Fitting an antibody Fv to a helix end and loops on UPF0235 protein AUJ12_03860

The site on UPF0235 protein AUJ12_03860, from unclassified Alphaproteobacteria, posed a problem of mixed chemistry. Lysine, glutamate and asparagine lay beside nonpolar side chains, so a binder had to cover greasy surface while replacing the water it stripped from polar groups. All structures and outcomes here were computed, and none was confirmed by experiment.

Target sequence, possibly one domain of the protein: MVAHDTPERQIIHIRLSPSASKNAIGEWVKNEQDQTVLKISVTTVPENGKANIALIKLLSKEWNIPKSSIVIEKGKTDRNKILSVPQNTVHIPE

Starting Fv: VH: QVQLVQSGAEVKKPGSSVKVSCKASGYTLLGYHMHWVRQAPGQGLEWIGYINPSDGDTEYNQKFKDKATITADESTNTAYMELSSLRSEDTAVYYCARPTPQDGYWGQGTLVTVSS VL: DIQMTQSPSTLSASVGDRVTITCSASSSVRNLHWYQQKPGKAPKLLIYTASNLASGVPARFSGSGSGTEFTLTISSLQPDDFATYYCHQENGSKGTFGQGTKVEVK

Computed backbone of the complex, before any changes:
């Protein structure tokens, strides 16, 4: 077993607003399930995965990691998304 | 354990160039951006730029875009910064850093001295 | 590019003093960090994301602020705290540092 050689990943909850007036990193908020969610807006339309590409590009710059280090685990076609990133990449407020 | 180990001190003449290395261990360089920062004697910290090692994309502080060239070699897990057309005001300690909110890893620094 | 201005540039203090250092940004900052640096050493992370204490940092250090105005506080200065302190922003990967605040013996 090589548990020490496999880096842990951090889970991040996103609420994406496509077709917005600007690209923006919004606030952290609590959803109905008491999960802490980061609100993100992008100007791109939601079609053909374009909003997801814009989301990843924006977060790559914000979080100082390559785009390939950001994985959409759930919600590829949903505005409520679950991402994974390398451990200790993002501080999630309480 | 994450560690950034830089190449040793350099003494250079004006007009020459120098290439500083930063070898990462304890993680794969491709997973994070790598930043370079300098500190002239008695002065504060100045951000130089960063590289995305996965695609070679870089961004530079405007002050350094014609001075510094940042590269990475994934096969050796090593980042590099080359300084060209060295002048005496380029005398400084140069650091590589992997900044993350919680872990902030820095190399030990490389003194580059430019004198005739 | 976001400009970071620290105040004061130099601060004379005695052991036991409450020390306050401020950092002002030219525009809003989300990712503000504080570093301590002693001569001949690489900077050491103290506070990340404005108010979170880094691992192994004594509880007398605290950070506060948001937007364009940030504060580092040392509640009771200790001999080990005479050093230079830097604020650092990294909104969108482009990092910039304040010019530094040297805390020295009164």
């Amino acid at each position: 077993m090589v548990a020490h050689d496999t880096p842990e990943r951090q889970i991040i909850h996103i609420r994406l607003s496509p077709s917005a007036s600007k690209n923006a990193i919004g606030e952290w908020v609590k959803n109905e399930q008491d999960q802490t969610v980061l609100k993100i807006s992008v100007t791109t339309v939601p079609e053909n995965g374009k909003a997801n590409i814009a989301l990843i590009k924006l977060l790559s710059k914000e979080w100082n990691i390559p785009k390939s280090s950001i994985v959409i685990e759930k919600g590829k076609t949903d505005r409520n998304k679950i991402l994974s990133v390398p451990q200790n990449t993002v501080h999630i407020p309480e | 354990q994450v560690q950034l180990v830089q190449s040793g001190a350099e003494v250079k003449k004006p007009g020459s160039s120098v290439k500083v290395s930063c070898k990462a261990s304890g993680y794969t360089l491709l997973g994070y951006h790598m930043h370079w920062v300098r500190q002239a004697p008695g002065q504060g910290l100045e951000w130089i730029g960063y590289i995305n090692p996965s695609d070679g994309d870089t961004e530079y502080n405007q002050k350094f875009k014609d001075k510094a060239t940042i590269t990475a070699d994934e096969s050796t897990n090593t980042a590099y910064m080359e300084l060209s057309s060295l002048r005496s005001e380029d005398t400084a300690v140069y650091y590589c850093a992997r900044p993350t909110p919680q872990d902030g890893y820095w190399g030990q620094g490389t003194l580059v001295t430019v004198s005739s | 590019d976001i400009q970071m201005t620290q105040s004061p540039s130099t601060l004379s203090a005695s052991v036991g003093d409450r020390v306050t250092i401020t950092c002002s940004a030219s525009s809003s900052v989300r990712n503000l960090h504080w570093y301590q640096q002693k001569p001949g050493k690489a900077p050491k992370l103290l506070i990340y994301t404005a108010s979170n204490l880094a691992s192994g940092v004594p509880a007398r250090f605290s950070g506060s602020g948001s937007g364009t105005e940030f504060t580092l506080t040392i509640s009771s200065l200790q001999p080990d705290d005479f050093a230079t302190y830097y604020c650092h922003q990294e909104n969108g990967s482009k990092g910039t540092f304040g010019q530094g605040t040297k805390v020295e013996v009164k």

Numbering is sequential along each chain. Binder residues are marked VH or VL, and unmarked residues are the target's. The site comprised a helical stretch from S60 to W63, the following loop from N64 to P66, a second loop from N88 to H91, and I25 on a strand.

The first mutant combined VH G31L and VH Y32K in CDR-H1 with VL N52Y in CDR-L2, and its predicted grip on the target neither tightened nor loosened. The leucine lacked the glycine's backbone hydrogen bond to S69. The lysine gave up P86 but bonded to the N88 backbone, while the new tyrosine lay against H91 without the asparagine's hydrogen bond. Gains and losses may have cancelled, and the starting design remained the running best.

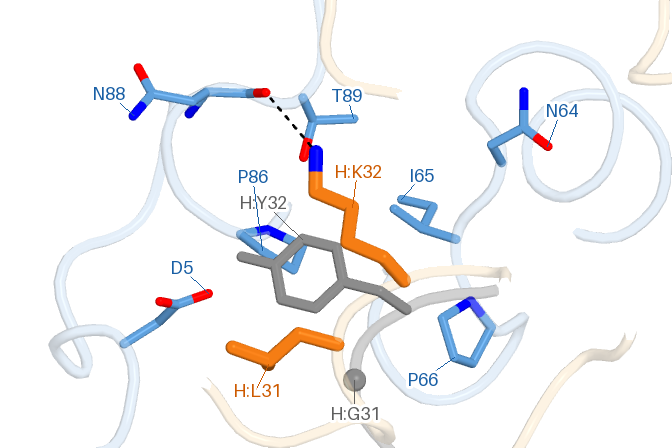
VH Y32K and VH G31L near target N64, I65, P66, P86 and N88, with old side chains gray, new ones orange and target residues blue. In every panel, a dashed line is a polar contact in that particular model; the text follows the consensus of the predictions, so the two can differ.

Pairing VH H33Y in CDR-H1 with VL N52Y helped predicted binding greatly. The histidine had hydrogen-bonded to N64 and the I65 backbone and touched P66. The longer tyrosine kept the main-chain bond with N64, lay across K61, N64 and I65, and hydrogen-bonded to S60. VH D57 replaced VH E59 as the salt-bridge partner of K61, and VL Y52 rested on H91. An aromatic ring with a polar tip plausibly suited the helix end, and this mutant became the running best.

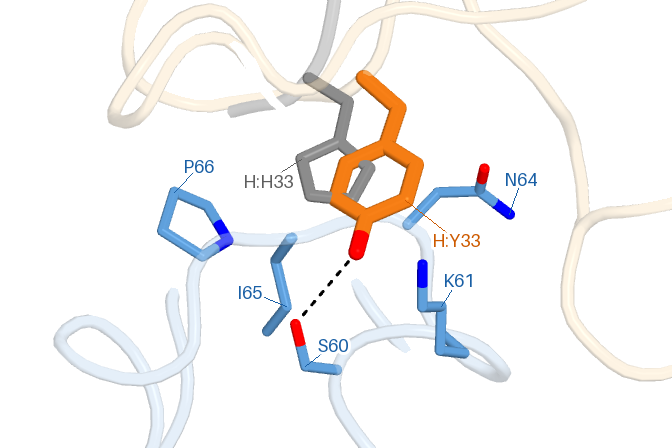
VH H33Y among target S60, K61, N64, I65 and P66.

The binder bearing VH L30E, VH Y32W and VH P99V was predicted to engage the target less tightly than the running best. The glutamate only skimmed P66 and S68. The tryptophan spread from I65 onto N64 and P66, and the valine, in CDR-H3, bonded to N64 through its backbone. However, VH Y33 lost its hold on S60 and I65, suggesting that the added bulk disturbed a useful neighbor.

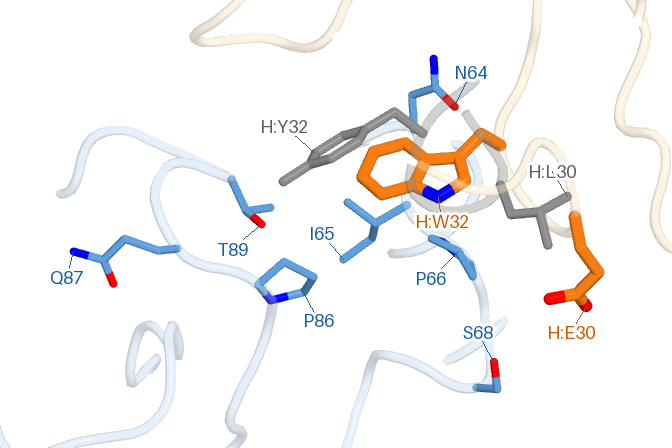
VH Y32W and VH L30E near target N64, I65, P66 and S68.

The modeled complex suggested that VH E59T, in CDR-H2, did not change binding. The glutamate no longer had a steady partner, and the threonine merely grazed K61. With VH D57 serving that lysine, the charge was apparently spare.

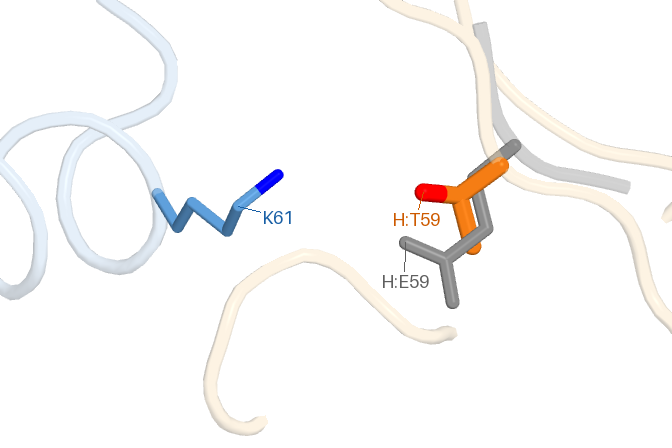
VH E59T beside target K61.

If VH P99A were made, the prediction ran, the binder would bind equally well. The proline had rested against N64, which the alanine hardly reached, while VH P101 gained contact with W63. The ring at VH 99 seemed dispensable.

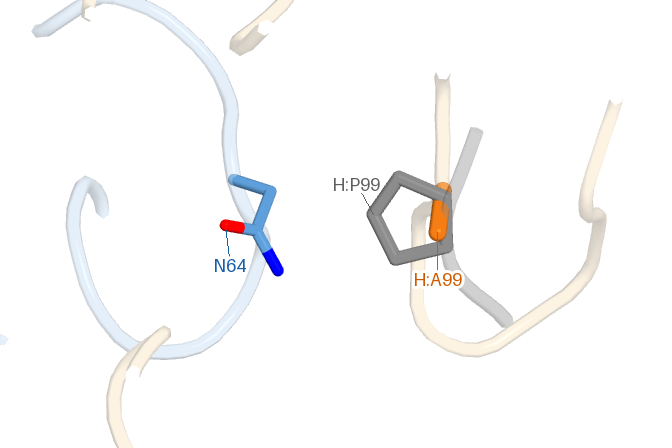
VH P99A beside target N64.

On the next prediction, VH Y33A with VL S93D in CDR-L3 would make binding far weaker. No reliable pose emerged, so new contacts could not be read. Alanine removed the ring spanning the helix end, and aspartate put a charge where serine had hydrogen-bonded to N64 and the K61 backbone. Either could have been responsible.

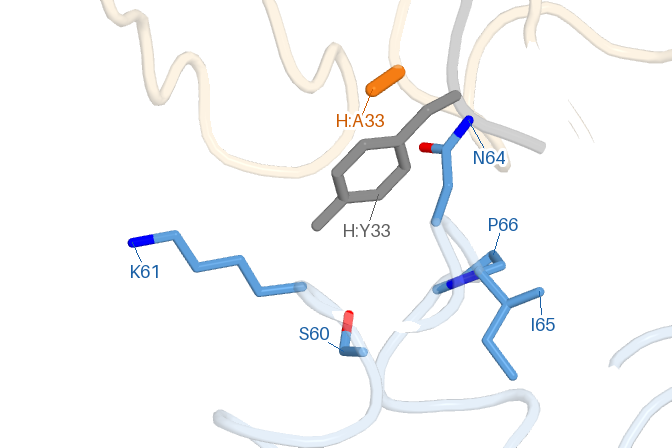
VH Y33A with target S60, K61, N64, I65 and P66.

The computed grip of the mutant with VH S54G and VH E59V, both in CDR-H2, loosened sharply. The serine's contact with P66 vanished, and the valine, like the glutamate, found no partner. VH Y33 and VL S93 also lost contacts with K61. Since threonine had been tolerated at VH 59, a more flexible loop from the glycine was a plausible cause, though the valine could not be excluded.

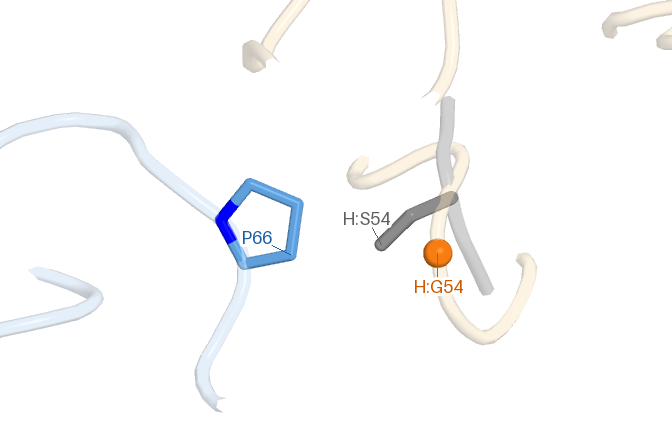
VH S54G beside target P66.

The change to VH L30S and VL N31Y hurt predicted binding. VH 30 only brushed P66 with either side chain. In CDR-L1, the asparagine had hydrogen-bonded to E62, whereas the tyrosine lay against E62, W63 and V90 and bonded to W63. VL S93 lost hydrogen bonds to K61 and N64, so the extra coverage seemed to come at the expense of polar pairing.

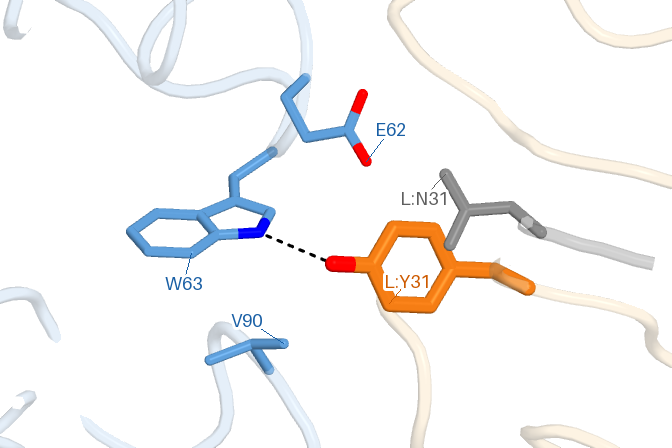
VL N31Y with target E62, W63 and V90.

The binder bearing VH Y33T, VH N52R and VL Y52R was expected to engage the target far less tightly than the running best. It had no dependable pose. The mutations removed the rings against the helix end and H91, and replaced an asparagine at the edge of P66 with a long cation. Repulsion from K61 or K67 was conceivable, but the causes could not be separated.

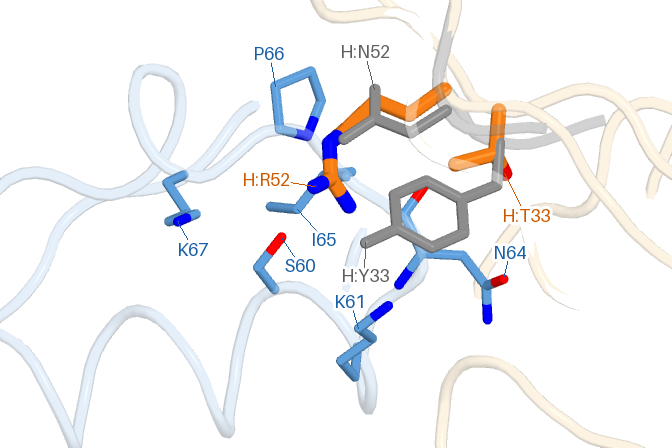
VH Y33T and VH N52R, laid onto the earlier design's pose, near target S60, K61, N64, I65, P66 and K67.

Modeling suggested that VH S54G with VL S93Y greatly loosened binding. Again the complex could not be placed with confidence. The glycine removed the side chain that met P66, and the tyrosine may have been too large for the serine's close approach to K61 and N64. Each position had already figured in a large loss, though never alone.

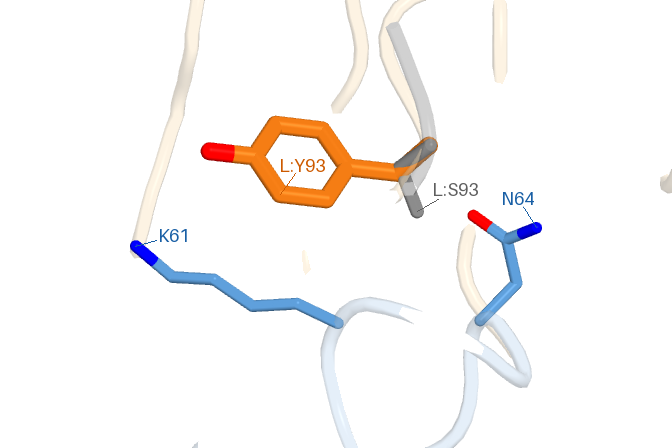
VL S93Y beside target K61 and N64.

With VH Y50R, VH P99F and VL Y52F made together, the binder was expected to bind equally well. The arginine lost the tyrosine's hydrogen bond to K61, VH F99 only grazed N64, and VL F52 still leaned on H91. The pose shifted, taking VH Y33 from S60 and K61 toward P66 and letting VH G31 bond to S69. The new contacts apparently offset the lost ones.

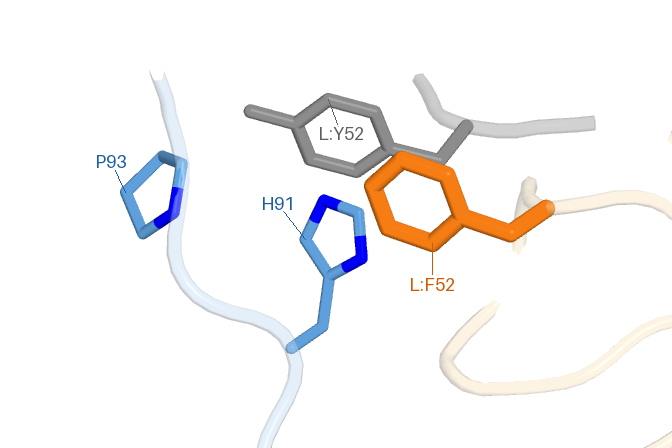
VL Y52F near target H91 and P93.

On this prediction, the reversion VL Y52N would make binding no different. The asparagine kept the contact with H91 and restored a hydrogen bond to it, and VL T49 touched H91 again. Because this mutant differed from the start only by VH H33Y, it assigned the earlier large gain to that mutation. The running best kept VL Y52.

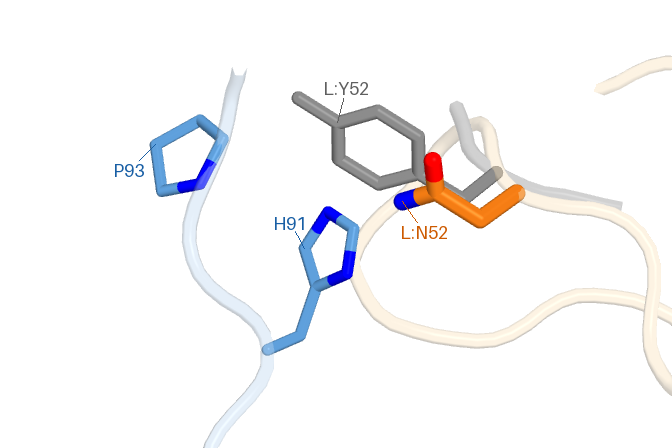
VL Y52N near target H91 and P93.

The predicted grip of the VL N31G mutant loosened. Glycine could not replace the amide's hydrogen bond to E62, and both VH Y33 and VL S93 lost contacts with K61. The asparagine probably helped hold the helix in register for both chains.

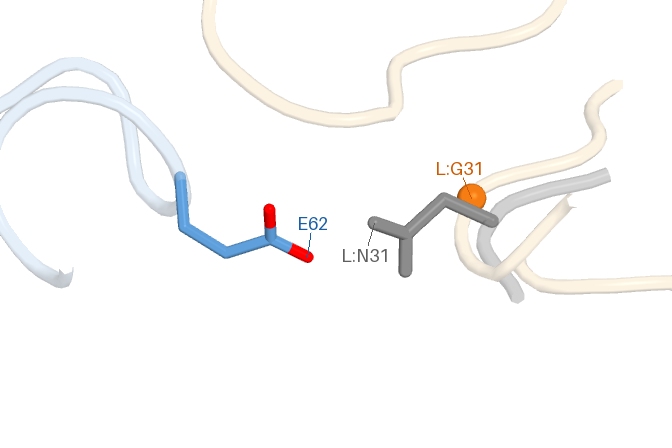
VL N31G beside target E62.

The VL E90L change, in CDR-L3, helped predicted binding. The glutamate had only a marginal contact with N64, and the leucine was similarly light on E62 and N64. VH P101 gained W63 and VH Q102 gained V90, while VL S93 lost its bond to N64. Removing a poorly paired carboxylate near E62 may have eased repulsion or the cost of shedding water. This became the running best.

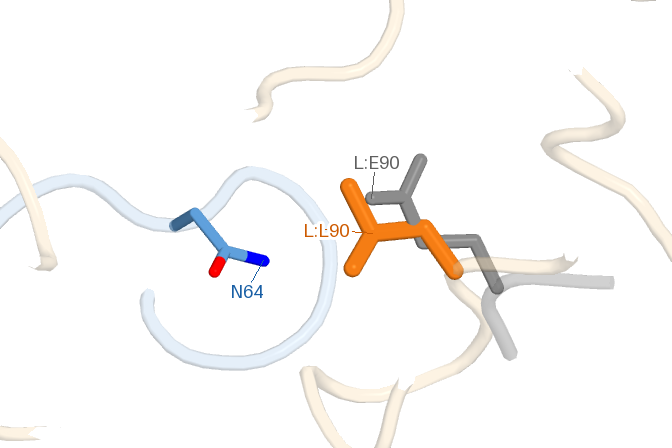
VL E90L beside target N64.

The binder bearing VH Q102G in CDR-H3, with VL N91S and VL S93G in CDR-L3, was predicted to engage the target more tightly than the running best. The glutamine's contacts with N88 and V90 disappeared, VL 91 still just skirted E62, and VL G93 kept the main-chain bond with K61. The pose shifted, and VH Y33 now lay against S60 and hydrogen-bonded to the K61 backbone. Smaller side chains may have allowed better seating, although no single mutation could be credited. All three joined the running best.

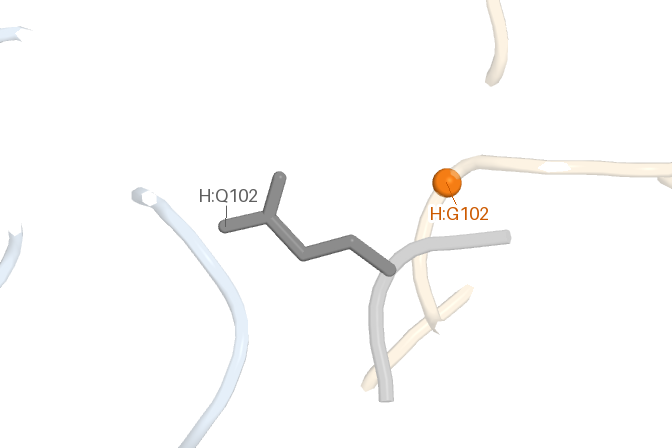
VH Q102G, with the old binder laid onto the new pose and no target residue close enough to draw.

The modeled complex suggested that VH L30S, VH G31D and VL N31Y together loosened binding severely. VH 30 stayed clear of the target, and the aspartate, like the glycine, only brushed P66. The tyrosine bonded to E62 and W63 but lacked the asparagine's bond to the E62 backbone. VH Y33 lost S60 and the K61 backbone, and VH H35 lost N64, suggesting disruption across the interface.

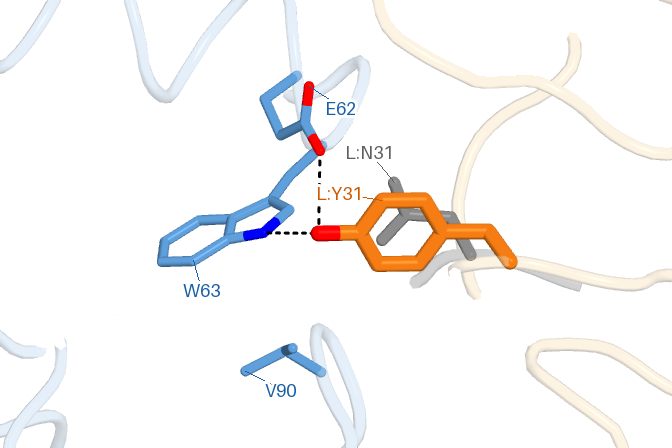
VL N31Y with target E62, W63 and V90.

If VH L30S were made alone, the binder was predicted to bind equally well. Neither leucine nor serine made lasting contact with the target, so this mutation was an unlikely source of the losses it had accompanied.

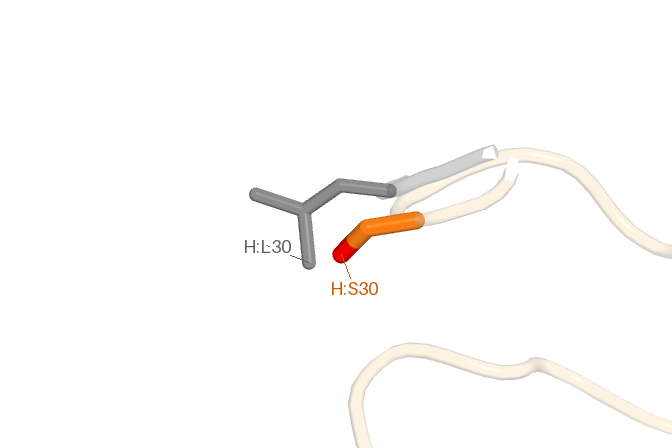
VH L30S, with no target residue close enough to draw.

On the corresponding prediction, VL N31Y alone would make binding far weaker. The ring lay against E62 and bonded to W63, giving up the asparagine's bonds to the E62 side chain and backbone. The pose shifted, and VH Y33 and VH H35 lost the same contacts as in the triple mutant. Taken with the glycine result, this implied that the position needed a compact polar side chain.

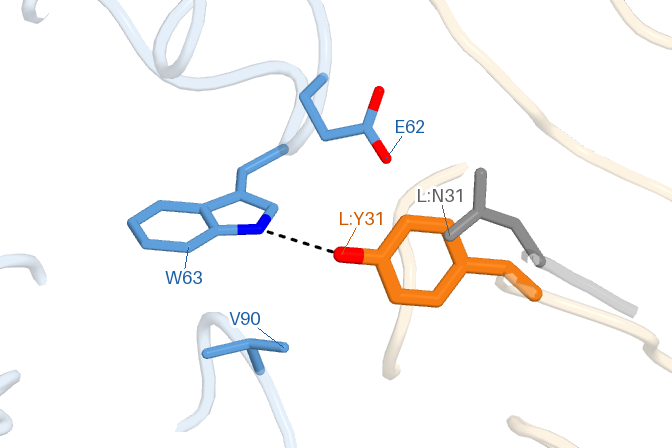
VL N31Y near target E62, W63 and V90, with the old binder laid onto the new pose.

The best design overall carried VH H33Y and Q102G with VL N52Y, E90L, N91S and S93G. It had a confidently modeled interface and was predicted to bind far better than the start.

Final Fv: VH: QVQLVQSGAEVKKPGSSVKVSCKASGYTLLGYYMHWVRQAPGQGLEWIGYINPSDGDTEYNQKFKDKATITADESTNTAYMELSSLRSEDTAVYYCARPTPGDGYWGQGTLVTVSS VL: DIQMTQSPSTLSASVGDRVTITCSASSSVRNLHWYQQKPGKAPKLLIYTASYLASGVPARFSGSGSGTEFTLTISSLQPDDFATYYCHQLSGGKGTFGQGTKVEVK

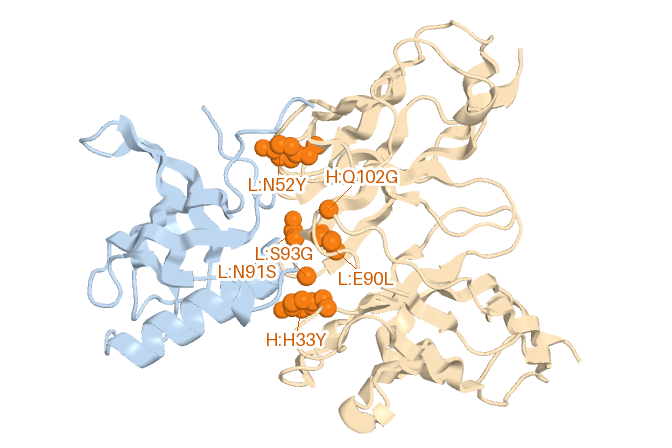
The final complex, with the target pale blue, the binder pale orange and side chains that differ from the start as orange spheres.

The predictions favored a binder centered on the stretch from S60 to P66. They called for tyrosine at VH 33 to cover S60, K61 and N64, asparagine at VL 31 to pair with E62, and leucine over glutamate at VL 90. Supporting contacts, not tested individually, included VH H35 with N64 and salt bridges from VH D57 to K61, VH D55 to K67 and VL R30 to E62. VH P101, VL Y48 and VL T49 covered the second loop.

Small residues at VH 102, VL 91 and VL 93 were favored as a group, while VH 30, VH 59, VH 99 and VL 52 each tolerated a substitution. The clearest things to avoid were tyrosine or glycine at VL 31. Shrinking VH 33, glycine at VH 54, and aspartate or tyrosine at VL 93 were also disfavored, though only seen in combinations. Added contact did not reliably improve predicted binding when it unsettled the hydrogen bonds at the helix end.